# Editing a nanobody against gas vesicle protein GvpL/GvpF

The target is a GvpL/GvpF gas vesicle protein from Halobacteriales, possibly a single domain of it. The site combines loops with helical surfaces, and the binder is a 115-residue nanobody. All structures and binding effects described here come from computation, not from measurement.

Target sequence: MKLHVAGTTYTGAVVDLRTRNVDGRTIAASIRGQQSVPVVSCPGPPSVYAYAGHVHPSMGLRTRTALAAAARSRGYETPQDNAITECHAQLAELECSPPELPDPIDPVPESTIDGLQEAVATHRGRLTARQAVGADDGAVQAALRDAATELSERETRQAAARETRELRRERARAYRDTLEEQRRLTDELANLRRSARATLVDRCADTFARAIEAVPGPVPDDPFDADPVTAALAVLRVAKTPAPVVLETDRFRTPAAASDCLDAPVVRC

Starting binder: EVQLVESGGGLVQTGDSLRLSCAASGSYFYDSYMAWFRQAPGKQRELVARVLGADNIKYADFAKVRFTISRDTAKQTVYLQMSSLRPEDTAVYYCAVLGEEATYWGQGTQVTVSS

This is the structural model for those sequences.
């Protein structure tokens, strides 16, 4: 590693910063690429560094999650990995935006259409009566044409309103079905990730138990009951650790002993 | 803030080669799946290739012979070398990181293969 802190450049596999009063959290964040200062030149850290890349006395640890990440750093696959990738592809294809809906068309009240139908029937009756006696029917023909035209216009608007309402309903239902599928795939992905984690933990359980015994600290009857610091050190010993680990613990006699135990570059803060 | 930036797309002729690049920033993704997807007009987005770590690679059947995914973990960059391009390879190509908590997508780069 190469580390630049407060105008001093440090190089090598072991850097001791205890006399410099630096914040180990800041260095760990820079190693993970979350900030640019202090400048650290090192290989990119595996995701296990999000859990155990900074070991300090007050830390917590989700031990099984961290151990699964350690297994991933070693290139372990699971039977679920193809299904996980397929779920991501399917989720990416879903359009979960609200649909574009056509503006609603106000329906014509049925009483309006009924009234126009009645008016047309009335005018037809009058026209028939005038024709039967040979009377002038010009005004009645005009009234019938006007009523029939308005009825046709209102019926056309009612049909358009019905079609628009049906289209709005269809698009809303399709959107709801898409949201349900998104939820189903999200739940399936969560289940697949839990199963993959369990598989990875099972594959590393014996190696982790040995790592618990090899790192400095209390050794519980069940390795998964180890305190967070002991568990983090054991997880790091299982993991591939090409980037520096930041240690704020007195568990090791020297930073060099920590580097040897963890097979990792070490920054001691 | 995680960002993915694709580059290297363009208009090419049948039989040509292209190399797509995707640079990740805002975090390191060493042991996450990085992948290339593509979406042709009127079709669903489909996986092209994925890589876990440095050397755990899988290809879609159509990509196995003509495409090569590779990854520079130091630069957090994934590449897609495409050779013997055909008109049916015309699509927007997307880079993705399949993280534990979220999937991150790039904006896409257009590849157009003319006869």
């Amino acid at each position: 590693m190469k580390l630049h802190v407060a105008g001093t450049t440090y190089t090598g596999a072991v850097v001791d910063l205890r006399t410099r009063n630096v914040d180990g959290r800041t260095i760990a964040a820079s190693i993970r690429g979350q900030q640019s200062v202090p400048v650290v030149s090192c290989p990119g850290p595996p995701s296990v560094y999000a859990y155990a890349g900074h070991v300090h006395p007050s830390m917590g640890l989700r031990t099984r999650t961290a151990l699964a990440a350690a297994a991933r750093s070693r290139g372990y696959e699971t039977p679920q990995d193809n299904a996980i990738t397929e779920c991501h592809a399917q989720l990416a294809e879903l359009e979960c935006s609200p649909p574009e809906l056509p503006d609603p068309i106000d329906p014509v009240p049925e009483s309006t259409i009924d009234g126009l139908q009645e008016a047309v029937a009335t005018h037809r009756g009058r026209l028939t009566a005038r024709q039967a006696v040979g009377a002038d029917d010009g005004a009645v023909q005009a009234a019938l044409r006007d009523a029939a035209t308005e009825l046709s216009e209102r019926e056309t608007r009612q049909a358009a309103a019905r079609e628009t309402r049906e289209l709005r309903r269809e698009r809303a239902r399709a959107y709801r079905d898409t949201l349900e599928e998104q939820r189903r795939l999200t739940d399936e992905l969560a289940n697949l990730r839990r199963s993959a984690r369990a598989t990875l933990v099972d594959r590393c359980a014996d190696t982790f138990a040995r790592a618990i015994e090899a790192v400095p600290g209390p050794v519980p009857d069940d390795p998964f009951d180890a305190d967070p610091v002991t568990a983090a050190l054991a997880v790091l010993r299982v993991a591939k650790t090409p980037a520096p680990v930041v240690l704020e613990t007195d568990r090791f006699r020297t930073p060099a002993a920590a580097s040897d135990c963890l097979d990792a570059p070490v920054v001691r803060c | 803030e995680v960002q993915l930036v694709e580059s290297g797309g363009g208009l090419v002729q049948t039989g040509d080669s292209l190399r797509l690049s995707c640079a990740a920033s805002g975090s390191y993704f060493y042991d996450s799946y990085m992948a290339w997807f593509r979406q042709a007009p009127g079709k669903q987005r489909e996986l092209v290739a994925r890589v876990l770590g440095a050397d755990n690679i899988k290809y879609a059947d159509f990509a196995k012979v003509r495409f090569t995914i590779s990854r520079d973990t130091a630069k957090q960059t994934v590449y897609l070398q495409m050779s013997s391009l055909r008109p049916e390879d015309t699509a927007v190509y997307y880079c993705a990181v399949l993280g534990e908590e979220a999937t991150y997508w790039g904006q896409g780069t257009q590849v157009t293969v003319s006869s």

Numbering runs sequentially along each chain rather than by an antibody scheme. At the start, the binder's CDR1 loop lies near target Pro45, Pro46 and Ser47, and CDR2 faces target Glu77 and Asn82. CDR3 and the framework meet the target helix bearing Thr85, His88 and Glu93. Each mutant is made from, and compared with, the best design so far.

## K58Y

How does K58Y change affinity for the target? It probably lowers it. In CDR2, Lys58 hydrogen-bonds to target Asn82 and rests against it, whereas tyrosine only grazes that residue. A flexible lysine seems better able to reach this partner than a rigid ring, and Lys58 stays.

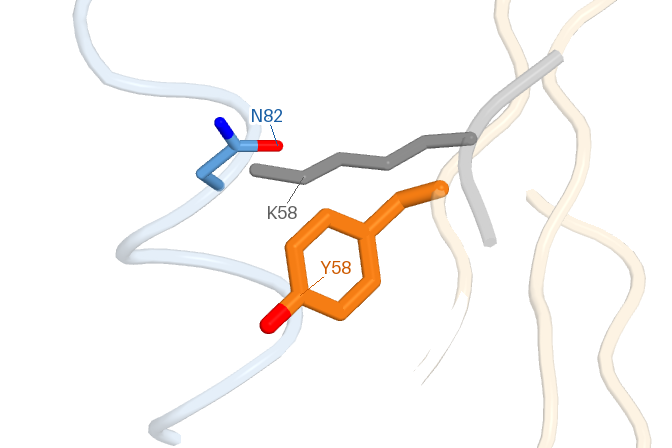
K58Y beside target Asn82, with the old side chain gray, the new one orange and target residues blue. Each close-up shows one of several predicted models, with close polar atoms joined by dashes; the discussion ignores those that don't recur across predictions.

## Y30S

Would Y30S count as an affinity-maturing change? No, predicted affinity stays about flat. In CDR1, Tyr30 leans on target Pro46, while serine instead hydrogen-bonds to the backbone of target Gly44 and Pro45. Some packing disappears elsewhere, including that of binder Tyr28 on target Gly44, so gains and losses may cancel. The edit is not kept.

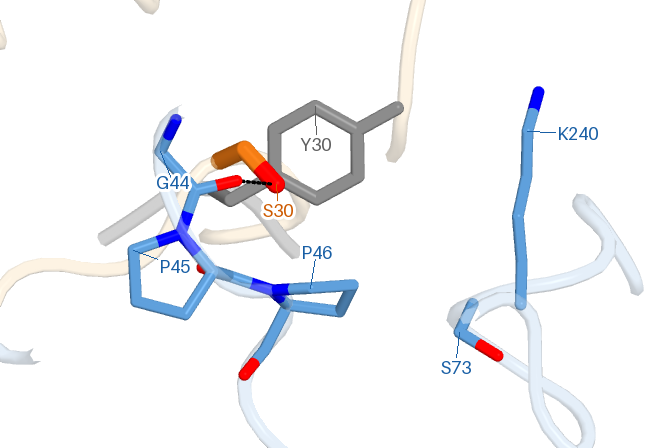
Y30S with target Gly44, Pro45, Pro46, Ser73 and Lys240.

## S27T/D31W

Does S27T/D31W enhance binding? No, it is predicted to reduce binding sharply. In CDR1, Ser27 only brushes target Arg32, but Asp31 hydrogen-bonds to target Ser47 and its backbone and nestles against Pro46 and Arg72. The mutant cannot be placed reliably on the target and is dropped. Putting bulky tryptophan in that polar niche is the likelier cause, though the edits are not separated.

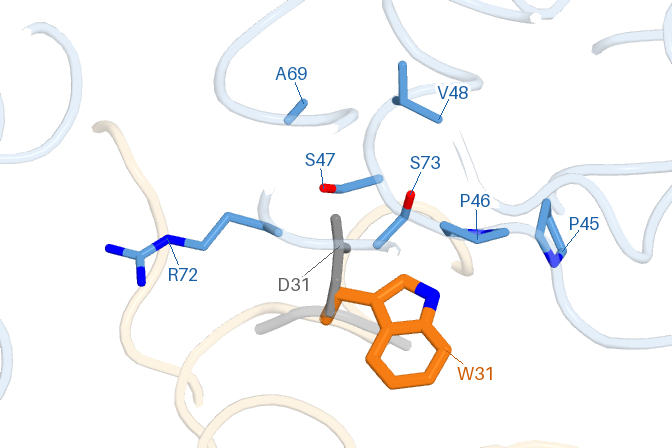
D31W among target residues including Pro46, Ser47 and Arg72.

## T103S

Suppose T103S were present: would the nanobody become a poorer binder? No, it is predicted to be a better one. This CDR3 position hydrogen-bonds to target His88 with either residue, and serine also packs against the histidine. Shedding a methyl group may allow a closer fit. Although binder Arg45 loses its packing on target Ala92, this becomes the best design so far.

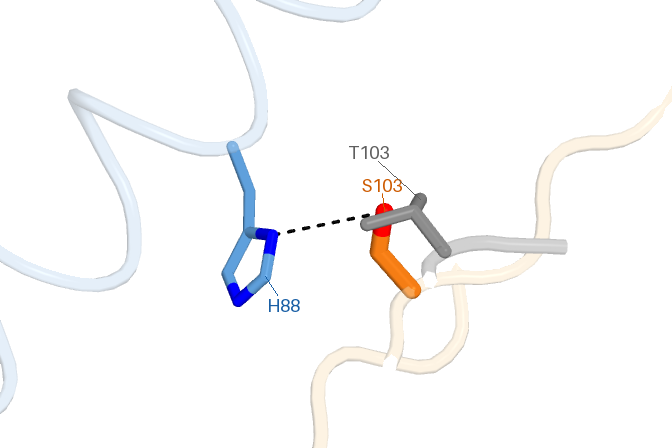
T103S next to target His88.

## Y30G/Y33S

What would Y30G/Y33S do to target engagement? It would probably weaken it. In the current design, binder Tyr30 touches target Pro46 and hydrogen-bonds to Lys240, while its CDR1 neighbor Tyr33 bonds to and lies against target Asp81. Neither small replacement holds a steady contact. A new salt bridge from binder Glu101 to target Arg62 apparently cannot make up the loss, and both tyrosines stay.

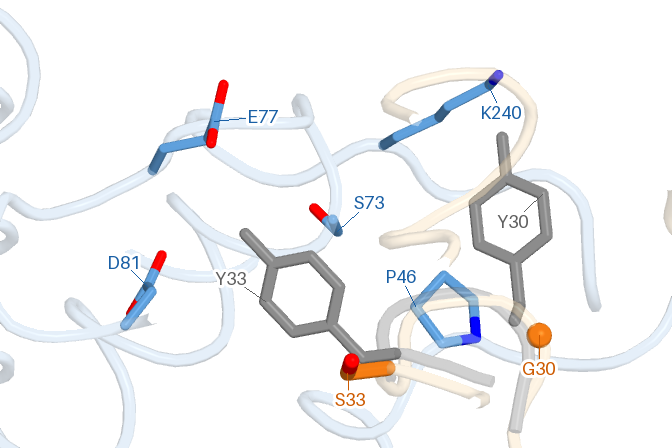
Y30G/Y33S with target Pro46, Ser73, Glu77, Asp81 and Lys240.

## Y30Q

How does Y30Q affect affinity? It probably leaves it about unchanged. Glutamine gives up the tyrosine's contacts with target Pro46 and Lys240 and settles against Gly44, while binder Phe29 picks up target Pro46 and Ser47. The loop seems able to redistribute its contacts. The edit is not carried forward.

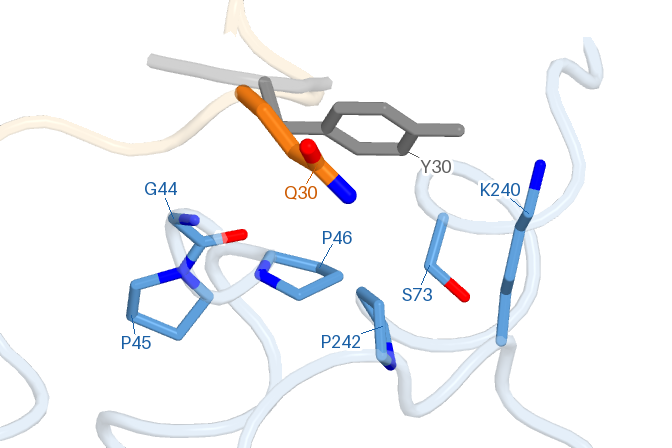
Y30Q near target residues including Gly44, Pro46 and Lys240.

## S103D

Would S103D mature affinity? No, it is predicted to erode it badly. Like serine, aspartate hydrogen-bonds to target His88 and packs against it, so the contacts do not explain the drop. One possibility is the cost of partly burying a negative charge. Ser103 remains.

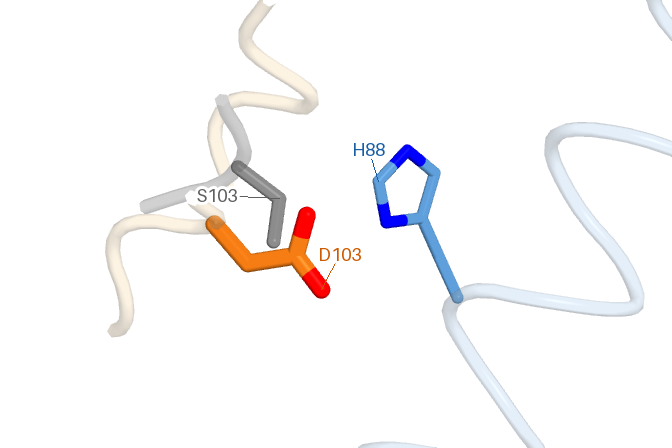
S103D next to target His88.

## Y33H/L98Y

Does Y33H/L98Y improve binding? No, modelled binding declines. At position 33 of CDR1, histidine loses the tyrosine's hold on target Asp81. In CDR3, Tyr98 keeps the leucine's packing on target Thr85 and His88 and adds a hydrogen bond to Thr85. That extra bond does not rescue the pair, and either edit could be responsible. Both are discarded.

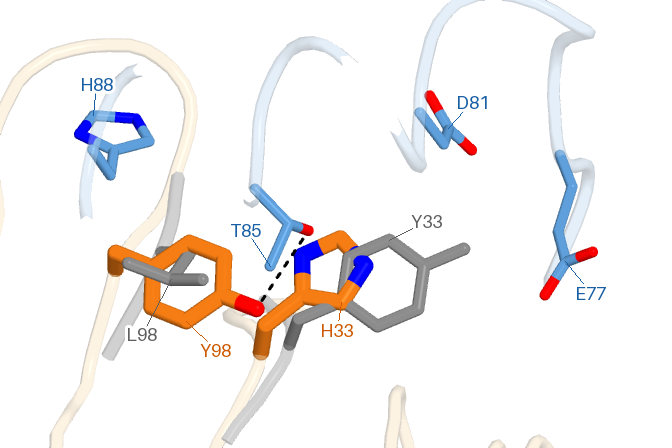
Y33H/L98Y with target Glu77, Asp81, Thr85 and His88.

## N56D

With N56D present, would the nanobody be a poorer binder? Yes, a far poorer one is predicted. In CDR2, Asn56 touches target Glu77 and hydrogen-bonds to it, but the mutant has no dependable binding position. Aspartate replaces a hydrogen-bond donor with a negative charge, which likely repels the glutamate. Asn56 is retained.

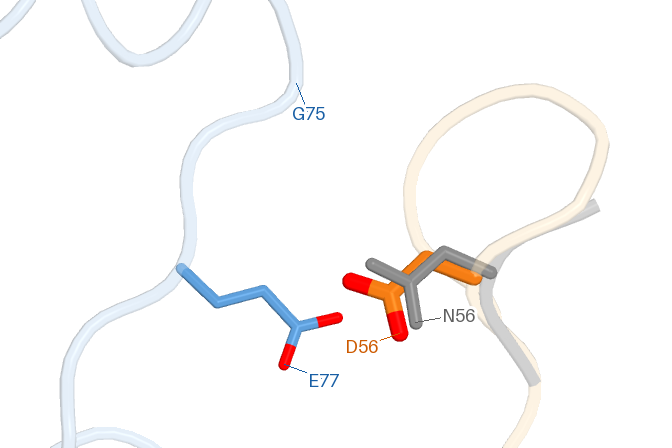
N56D laid onto the earlier design's pose, near target Gly75 and Glu77.

## R50E

What does R50E mean for target engagement? It probably weakens it greatly. Arg50 in CDR2 hydrogen-bonds to target Asn82, and with glutamate there, no convincing complex emerges. Reversing the charge plausibly sets the binder against the nearby acidic target residues Glu77 and Asp81. The arginine stays.

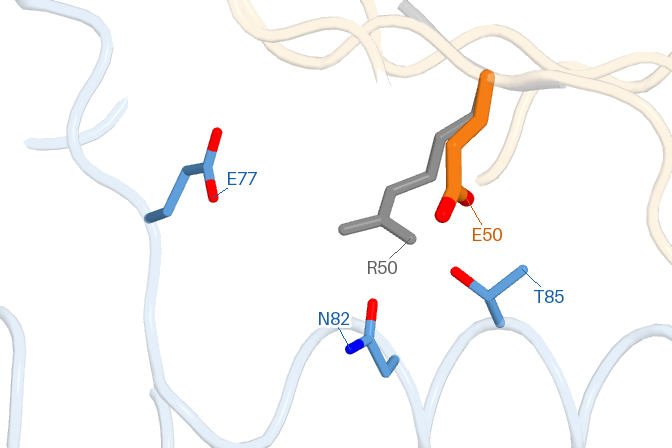
R50E laid onto the earlier design's pose, near target Glu77, Asn82 and Thr85.

## S27Y

How does S27Y change affinity? Probably very little. Where binder Ser27 skims target Arg32, the longer tyrosine reaches target Gln34, packing on it and forming a hydrogen bond. Such contacts at the edge of the site may be worth little, and the edit is not adopted.

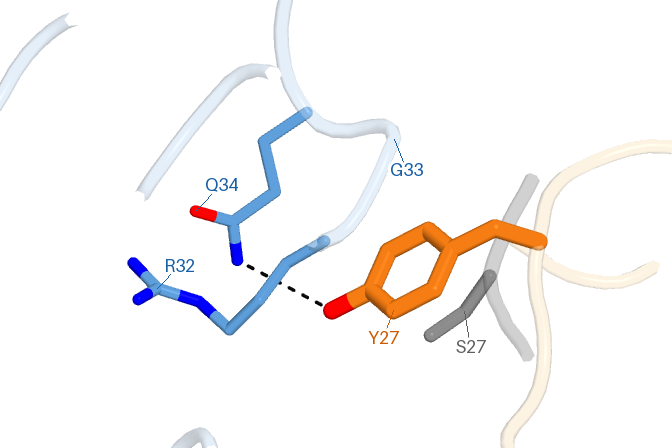
S27Y with target Arg32, Gly33 and Gln34.

## F29Y/Y30S

Is F29Y/Y30S an affinity-maturing change? Yes, it is predicted to raise affinity. Binder Phe29 has no stable contact, but Tyr29 lies against target Arg32, Pro45, Pro46, Ser47 and Ala50. Binder Ser30 trades the tyrosine's contacts for hydrogen bonds to the backbone of target Gly44 and Pro45. Elsewhere, binder Glu101 gains a bond to target Tyr51, while binder Tyr33 lets go of target Asp81.

Y30S alone made little difference in the starting design, so the edits may cooperate, with the small serine letting the neighboring ring settle. F29Y is not tested alone. The pair becomes part of the best design so far.

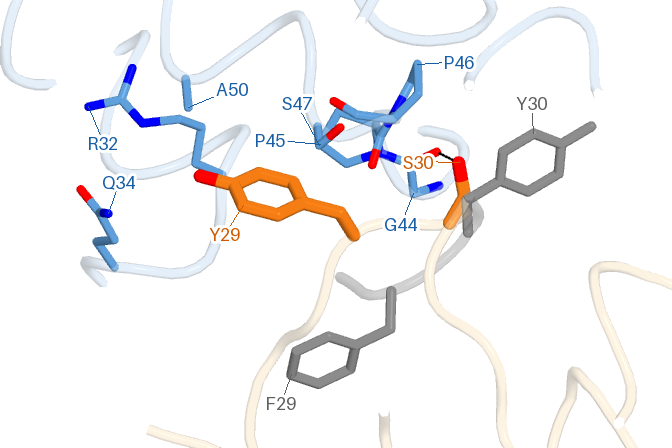
F29Y/Y30S with target residues including Arg32, Gly44, Pro45, Pro46 and Ser47.

## L98Q

Does L98Q enhance binding? No, computed binding falls steeply. Glutamine keeps the leucine's packing on target His88 and even adds a hydrogen bond to it. However, binder Tyr33 loses a bond to target Glu77, and binder Arg45 loses one to target Glu93. This spot may suit a nonpolar side chain better than an amide that must shed water. Leu98 is kept.

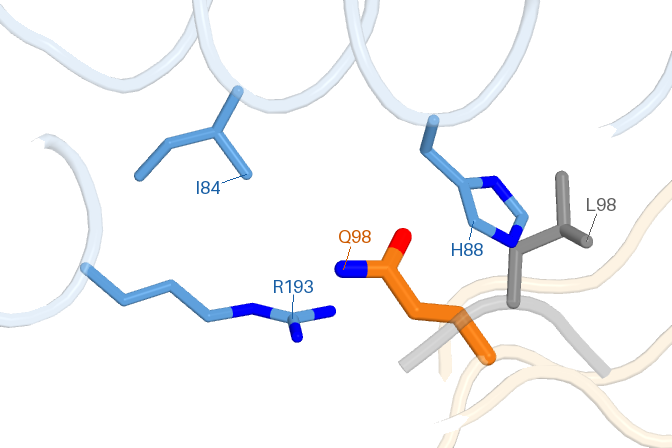
L98Q near target Ile84, His88 and Arg193, with the old binder laid onto the new pose.

## Y29V/N56K

Suppose Y29V/N56K were present: would binding suffer? No, it is predicted to be about as good as before. Valine loses the broad packing of binder Tyr29, and binder Ser30 loses backbone bonds, though binder Tyr28 moves onto target Gly44 and Pro45. Binder Asn56 by now hardly reaches target Glu77, whereas lysine lies against it and bonds to the backbone of target Gly75. Gains near this acidic patch may offset the CDR1 losses. Neither edit is kept.

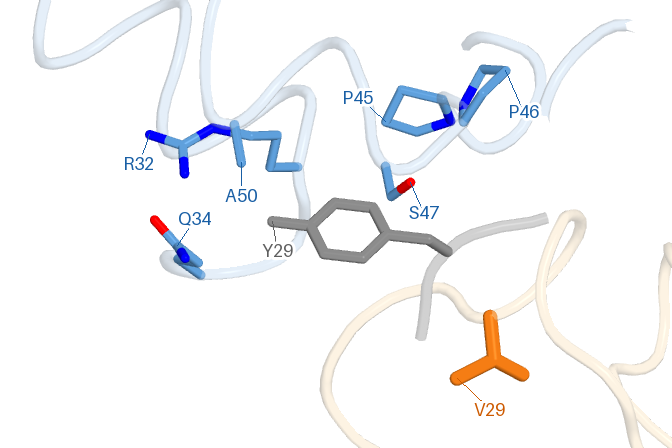
Y29V with target residues including Arg32, Pro45, Pro46 and Ser47.

## D31P

What is the consequence of D31P for engagement? It is probably much weaker. Proline keeps none of the contacts that binder Asp31 makes with target Pro46, Ser47 and Arg72. The binder shifts, and its Tyr29 leaves target Pro45 and Pro46. Proline lacks both a carboxylate and a backbone NH, and it may also distort CDR1. Asp31 stays.

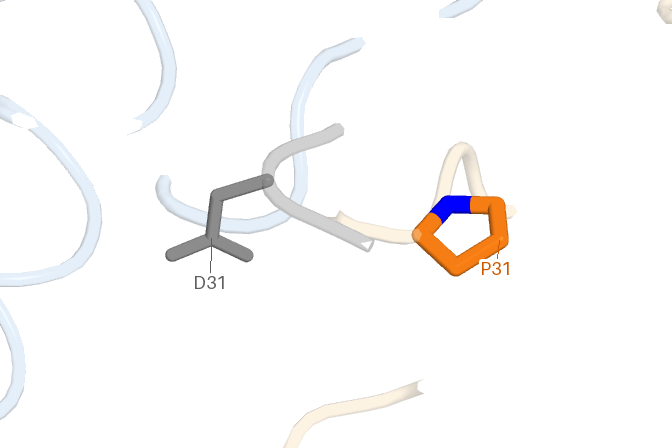
D31P with the old binder laid onto the new pose and no target residue close enough to draw.

## L52G

How does L52G change affinity? It probably raises it. Neither leucine nor glycine at this CDR2 position contacts the target steadily, so the effect seems indirect. Binder Asn56 regains its hydrogen bond to target Glu77, perhaps because the loop is freer, although binder Glu100 and Glu101 lose links to target Arg72 and Tyr51. The edit is kept.

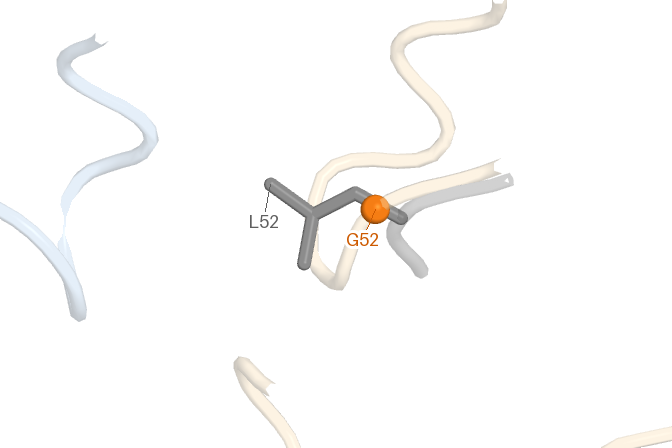
L52G, with no target residue close enough to draw.

## F29Y/Y30S/L52G/T103S

Which design comes out best overall? The one combining these edits, which is predicted to bind far better than the starting nanobody and has a confidently modelled interface.

Final binder: EVQLVESGGGLVQTGDSLRLSCAASGSYYSDSYMAWFRQAPGKQRELVARVGGADNIKYADFAKVRFTISRDTAKQTVYLQMSSLRPEDTAVYYCAVLGEEASYWGQGTQVTVSS

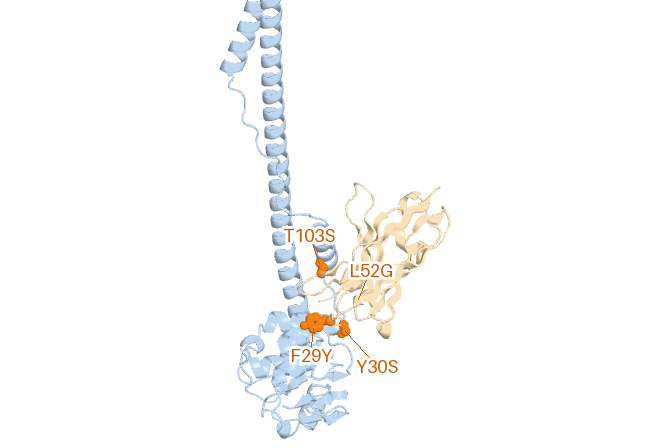
The whole final complex, with the target pale blue, the binder pale orange and side chains that differ from the start as orange spheres.

## What does this target want from a binder?

In CDR1, the predictions favor Asp31 bonded to target Ser47, along with Tyr29 and Ser30 paired against the target's Gly44 to Pro46 loop. Binder positions 27 and 30 tolerate some variety. Both mutants that replace binder Tyr33 fare worse, though each carries another edit.

Facing target Glu77 and Asn82, they favor positive or neutral hydrogen-bond donors in CDR2, namely Arg50, Asn56 and Lys58, with glycine at nearby position 52. Along the target's Thr85 to Glu93 helix, they favor nonpolar Leu98 and small, uncharged Ser103 in CDR3, with framework Phe37, Gln39, Arg45 and Trp105 completing the modelled interface.

The predictions argue against acidic residues at binder positions 50, 56 and 103, proline and probably tryptophan at 31, tyrosine at 58 and glutamine at 98. An added hydrogen bond alone does not promise stronger predicted binding.